Biochemist: A surface crowded with glutamates and lysines is comfortable in water, so a binder has to replace the hydration it strips away. That is the problem at this largely helical site on a bacterial superoxide dismutase, which we approach with an antibody Fv.

Target sequence: MKIIAIEKEFKDVDWSNKSDILEQEARHVHGLYISEYLREIYFTEDNNAVLIMECKSLEHAKEILDELPLVKAKLIKFKIMQLNPYSGYKRIIKKDNIQEK

Starting Fv: VH: EVQLVESGGGLVQPKGSLKLSCAASGFDDEYLSANWVRQAPGKGLEWVARIFPKVNGYVTYYADSVKDRFTISRDDSQSMLYLQMNNLKTEDTAMYYCVRLIFKYWGQGTSVTVSS VL: DIQMTQSPASLSASVGETVTITCRASGNIDDELAWFQQKQGKSPQLLVYNADILVDGVPSRFSGSGSGTQYSLKINSLQPEDFGSYYCQHSYEETYTFGGGTKLEIK

Structural biologist: Every structure and binding effect here is computed, and nothing is measured. Numbering runs sequentially along each chain. Antibody residues carry VH or VL, and the others belong to the target. Each round mutates the parent, our best design so far.

Biochemist: We begin with VH Y31N/P53Y and VL N50W. VH Y31 lies against target G31, L32, S35 and Y37, VH P53 touches E67, and VL N50 hydrogen-bonds to K62. What happens?

Structural biologist: The variant scores far below the parent, with no reliable pose. Losing a broad aromatic contact while adding bulk elsewhere may spoil the fit.

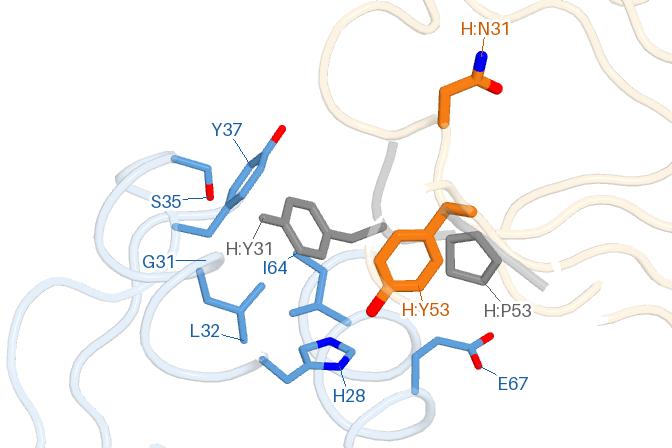
VH Y31N/P53Y overlaid on the parent's pose near G31, Y37 and E67, with old side chains gray, new ones orange and target residues blue. The close-ups each come from a single predicted structure, whose polar contacts are dashed; some don't hold up in repeat predictions, and the text doesn't count them.

Biochemist: What about VL D30S/Y49N? VL D30 forms a salt bridge with K77, and framework residue VL Y49 rests on E59 and K62.

Structural biologist: Predicted binding is sharply reduced, and the placement is uncertain. Plausibly, these small neutral side chains replace neither the charge nor the ring.

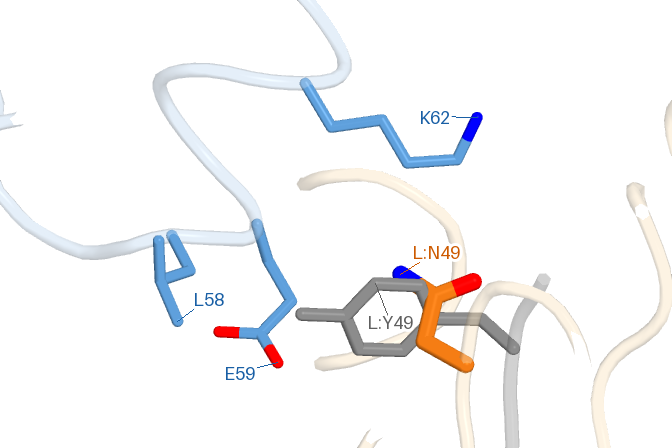
VL Y49N beside L58, E59 and K62.

Biochemist: Take VH S33G/L101Y. VH S33 hydrogen-bonds to E67, VH L101 touches E59 and H60, and both backbones bond to E63.

Structural biologist: The calculation strongly disfavors it and settles on no pose. Glycine lacks the hydroxyl, and tyrosine may crowd the helix.

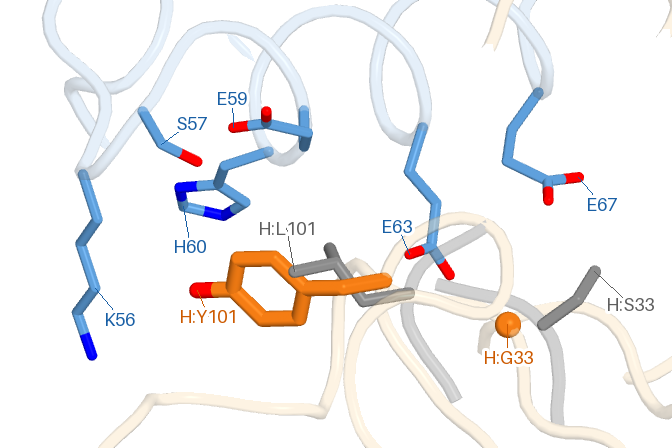
VH S33G/L101Y near E59, H60, E63 and E67.

Biochemist: How do VH L32R and VL Y49R fare? The leucine sits against H60 and E63, the tyrosine against E59 and K62.

Structural biologist: They underperform badly in silico, leaving no trustworthy contacts. Despite the nearby glutamates, these positions may need nonpolar packing more than charge.

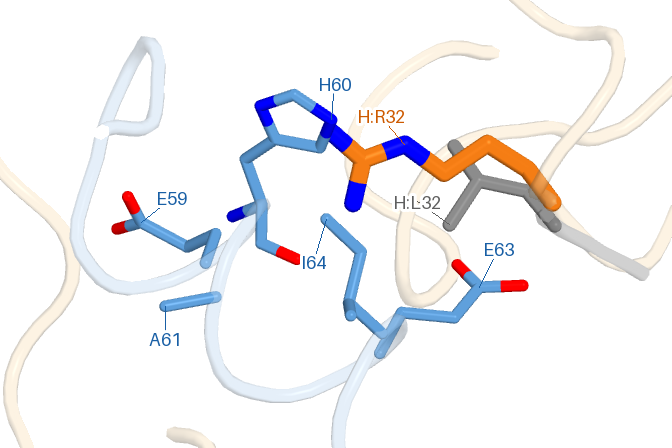
VH L32R overlaid on the parent's pose near H60, E63 and I64.

Biochemist: Next is VH F52Y with VL Y49K/V55N. VH F52 meets E67 and K72, VL Y49 covers E59 and K62, and VL V55 grazes E59.

Structural biologist: This is predicted to weaken binding greatly, with no dependable pose. The lysine could repel K62, though any of the three might be responsible.

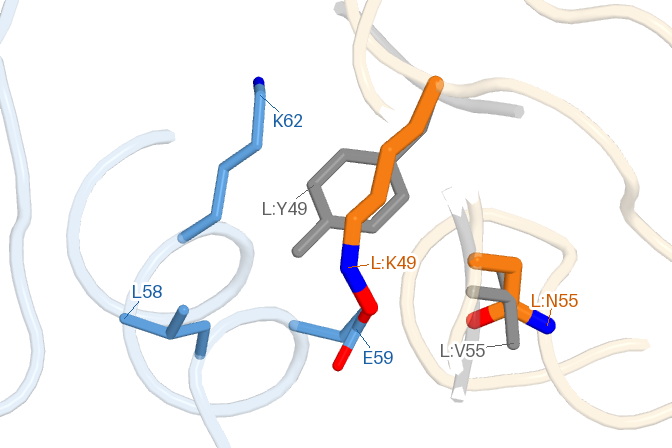
VL Y49K/V55N near L58, E59 and K62.

Biochemist: And VH I102Y/K104Y, in CDR-H3? VH I102 packs against E59, K62 and E63, while VH K104 pairs with E59.

Structural biologist: It scores far lower, and its docking is unresolved. Tyrosine cannot keep that salt bridge, and two rings may not fit.

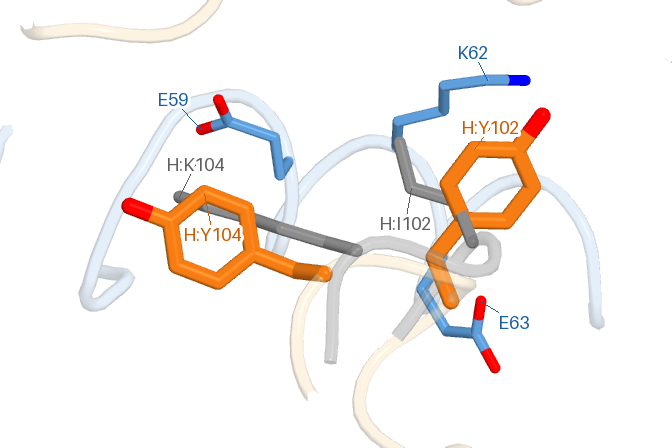
VH I102Y/K104Y beside E59, K62 and E63.

Biochemist: In VH D28N/L32F, the aspartate only brushes Y37 and K56, and the leucine contacts H60 and E63. The result?

Structural biologist: Predicted binding falls steeply, without a convincing pose. Phenylalanine may be too bulky, although the lost charge could also matter.

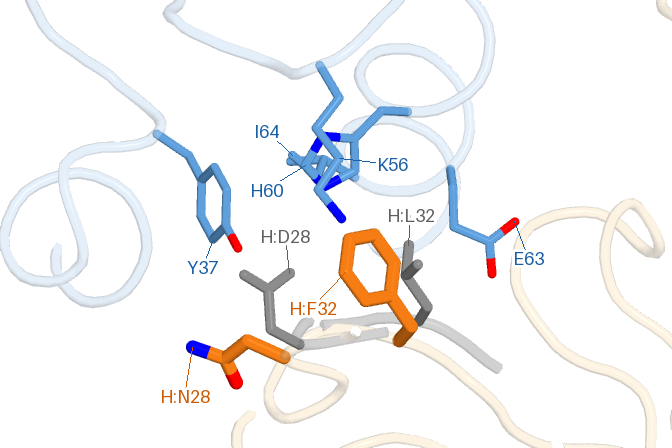
VH D28N/L32F near Y37, K56, H60 and E63.

Biochemist: Consider VH N56D/L101K with VL Y92F. VH N56 bonds to the E67 backbone, VH L101 lies on E59 and H60, and VL Y92 contacts K74.

Structural biologist: The set is heavily disfavored by the calculation, and no pose is secure. Aspartate beside E67 could be repulsive, and lysine may pack poorly in place of leucine.

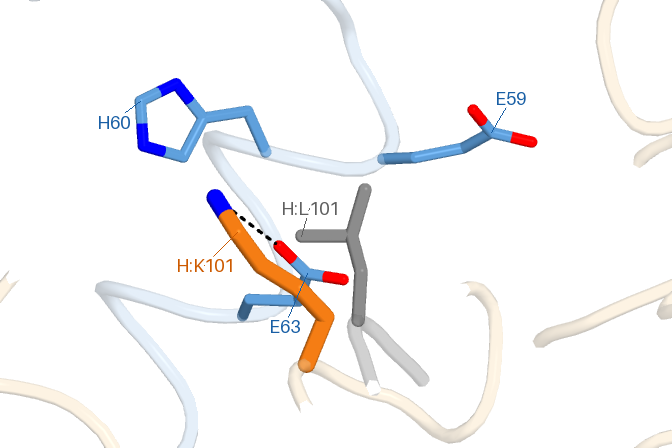
VH L101K near E59, H60 and E63.

Biochemist: What of VH L32N/I102K with VL Y49N? Together, the old side chains cover E59, H60, K62 and E63.

Structural biologist: It lands far below the parent, with no credible placement. Three packing residues turn polar at once, probably making them costlier to bury.

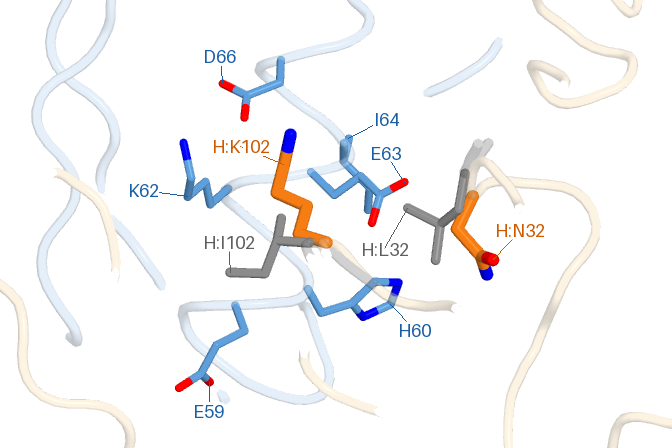
VH L32N/I102K overlaid on the parent's pose near H60, K62 and E63.

Biochemist: VL D30K/Y92F alters the partners of K77 and K74, respectively. How does it compare?

Structural biologist: Predicted binding is reduced, and the pose is again unreliable. Replacing a salt bridge with two facing positive charges is a likely cause.

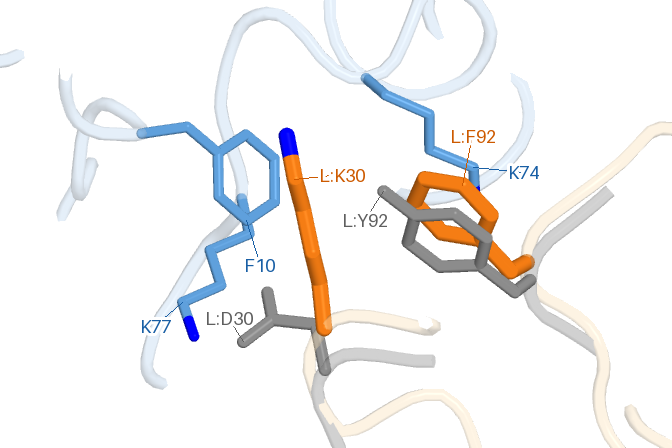
VL D30K/Y92F near F10, K74 and K77.

Biochemist: Now VH Y31R/L101M with VL Y92W. The old residues touch the patch around Y37, the E59 and H60 pair, and K74, in that order.

Structural biologist: This outperforms the parent in silico and replaces it. VH R31 keeps a hydrogen bond to the G31 backbone but packs only against Y37, and VH M101 preserves the leucine's contacts. VL W92 holds K74 and also reaches F10. That added nonpolar contact may help, as may new hydrogen bonds elsewhere, including one from the VH V55 backbone to H28.

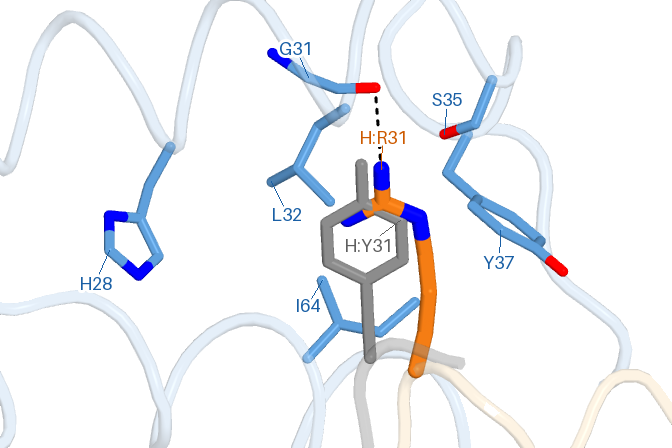
VH Y31R near G31, L32, S35 and Y37.

Biochemist: From that parent, try VH F52G with VL Y49F/E93D. VH F52 contacts E67 and K72. VL Y49 packs against E59 and K62 and now hydrogen-bonds to E59, while VL E93 skims K74.

Structural biologist: Predicted binding is greatly improved, making this the parent. VL F49 gives up the hydrogen bond but adds L58 to its packing, VL D93 stays marginal, and VH G52 makes no lasting contact. VH N56 gains a bond to E67, while VH R50 loses its salt bridge there and sits near the like-charged K72. Better nonpolar packing and room for CDR-H2 to settle could both contribute.

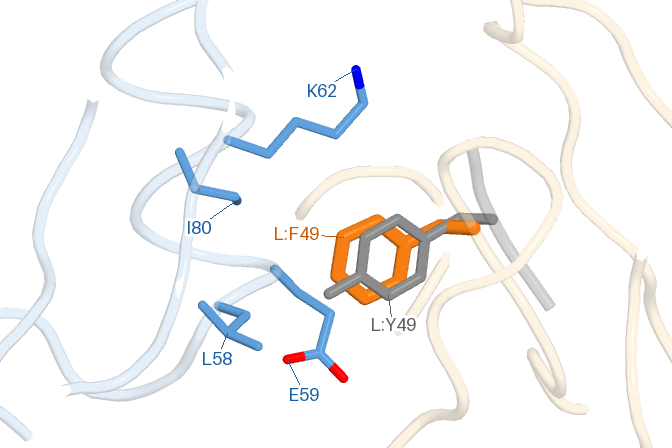
VL Y49F near L58, E59, K62 and I80.

Biochemist: What follows from VH L32I/P53N and VL N50Y? The original residues meet H60 and E63, E67, and K62, respectively.

Structural biologist: The variant underperforms by a wide margin in silico. VH I32 loses H60, VH N53 hardly reaches E67, and VH N56 loses bonds to H28 and the E67 backbone. VL Y50 trades its bond to K62 for one to the F78 backbone. The looser VH contacts probably outweigh that addition.

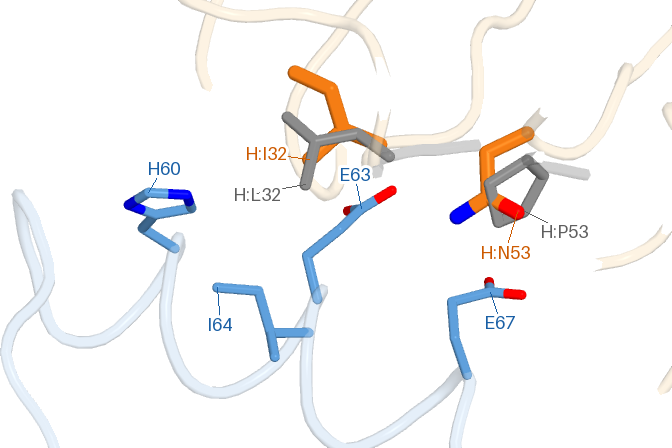
VH L32I/P53N near H60, E63, I64 and E67.

Biochemist: Then there is VH R100G with VL D30Y/F49V. VH R100 has no stable target contact, VL D30 touches F10 and pairs with K77, and VL F49 spans L58, E59 and K62.

Structural biologist: It scores below the parent. VL Y30 retains only F10, and VL V49 misses L58, although VL I53 picks up L58 and I80. VH G100 remains out of contact, while VH M101 loses E59 and its bond to E63. The missing salt bridge and shorter side chain at VL 49 are plausible costs.

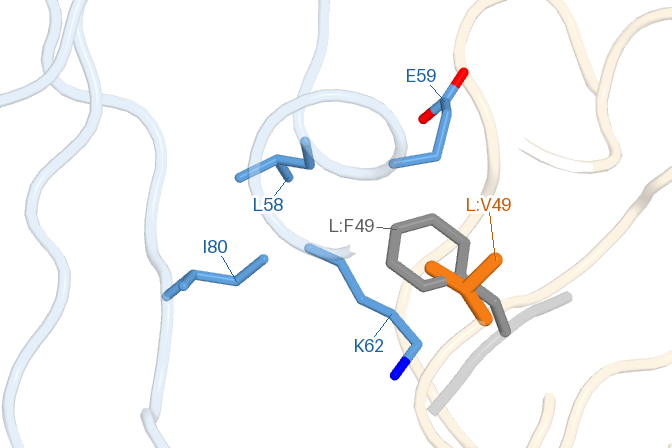
VL F49V near L58, E59, K62 and I80.

Biochemist: How about VH S33L with VL E32D/F49I? VH S33 bonds to E63 and E67, VL E32 pairs with K62 near the like-charged D66, and VL F49 covers L58, E59 and K62.

Structural biologist: Predicted binding is essentially unchanged, so the parent stays. VH L33 keeps the backbone bond to E63 and packs against both glutamates. VL D32 adds a salt bridge to K77. VL I49 keeps L58 but loses K62, and VH M101 loses its bond to E63. The gains and losses seem to cancel.

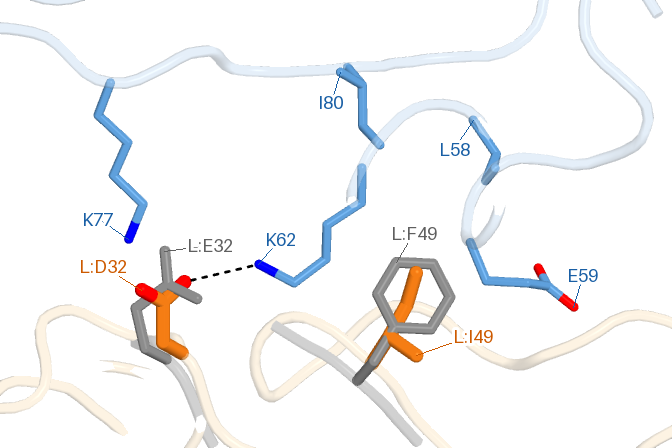
VL E32D/F49I near L58, K62 and K77.

Biochemist: What does VH R31W/F103G do? VH R31 touches target L32 and Y37 and bonds to S35 and the G31 backbone. VH F103 has no persistent target contact.

Structural biologist: The calculation favors it, and it becomes the parent. VH W31 loses the backbone bond but keeps the one to S35 and spreads across H28, G31, L32, S35 and Y37. The broad indole likely suits this patch, though VH G103, still out of contact, could help indirectly.

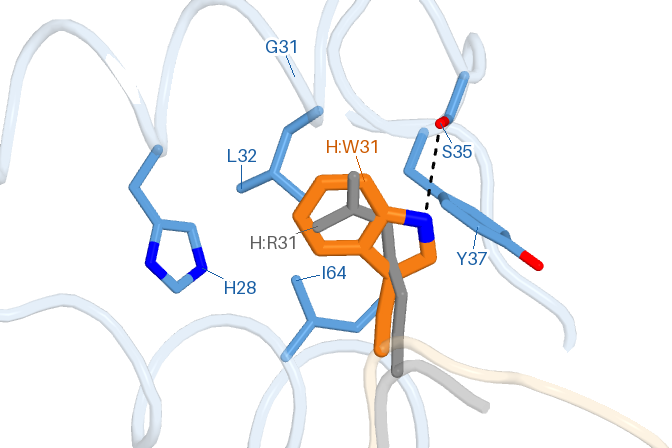
VH R31W near H28, G31, L32, S35 and Y37.

Biochemist: Suppose VH M101L and VL F49Y/W92Y restore three starting residues. At present, VH M101 contacts E59, H60 and E63, VL F49 covers L58, E59 and K62, and VL W92 meets F10 and K74.

Structural biologist: That is predicted to weaken binding. VH L101 makes the same contacts as methionine, but VL Y49 loses L58 and VL Y92 loses F10. Those two nonpolar contacts are the likeliest explanation.

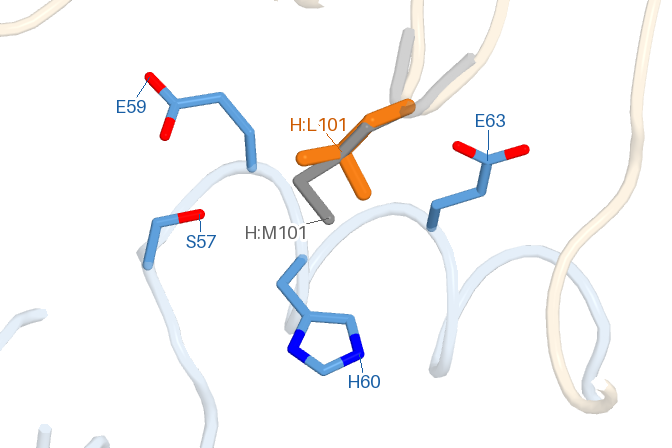
VH M101L near S57, E59, H60 and E63.

Biochemist: And VH R100G with VL W92N? The arginine just grazes E63, while the tryptophan lies against F10 and K74.

Structural biologist: The pair underperforms in silico. VL N92 keeps the backbone bond to K74 but loses packing against both residues, and VH G100 stays marginal. The missing ring probably matters, although glycine might also loosen CDR-H3.

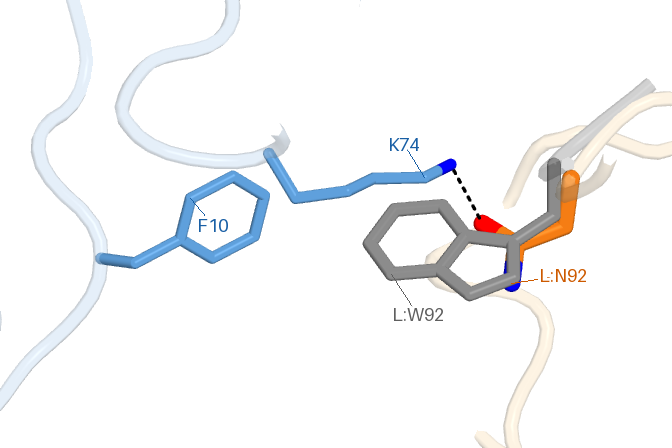
VL W92N near F10 and K74.

Biochemist: Which design is best overall?

Structural biologist: The one carrying VH Y31W/F52G/L101M/F103G and VL Y49F/Y92W/E93D. It scores far above the start, with a confidently predicted interface.

Final Fv: VH: EVQLVESGGGLVQPKGSLKLSCAASGFDDEWLSANWVRQAPGKGLEWVARIGPKVNGYVTYYADSVKDRFTISRDDSQSMLYLQMNNLKTEDTAMYYCVRMIGKYWGQGTSVTVSS VL: DIQMTQSPASLSASVGETVTITCRASGNIDDELAWFQQKQGKSPQLLVFNADILVDGVPSRFSGSGSGTQYSLKINSLQPEDFGSYYCQHSWDETYTFGGGTKLEIK

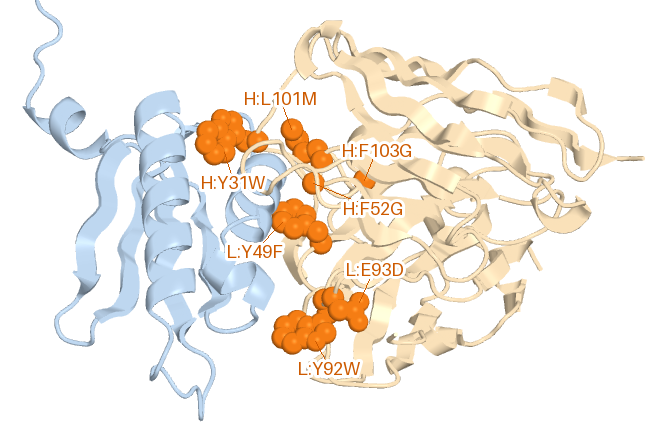
The final complex, with the target pale blue, the binder pale orange and side chains that differ from the start as orange spheres.

Biochemist: So what does this target want from a binder?

Structural biologist: The predictions favor nonpolar packing around a charged helix, though the mutations come in groups and individual credit remains an inference. Tryptophan suits VH 31, over the patch from H28 to Y37, and VL 92, against F10 and K74. VL 49 appears to need a hydrophobic side chain that reaches L58, such as phenylalanine. VH L32, M101 and I102 supply flexible or branched nonpolar surfaces along the stretch from E59 to I64.

Polar contacts complete the modelled interface. VH K104 pairs with E59, VL D30 with K77 and VL E32 with K62. VL N50 bonds to K62, VH N56 to E67, and the backbones of VH 33, 101 and 102 to E63. Glycine is accommodated at VH 52 and 103.

The calculation disfavors variants that replace VH L32, remove the acid at VL 30, put tyrosine or lysine at VH 101 or 102, or place a charged or small polar residue at VL 49. A nearby target glutamate is not reason enough to exchange a packing residue for a positive charge.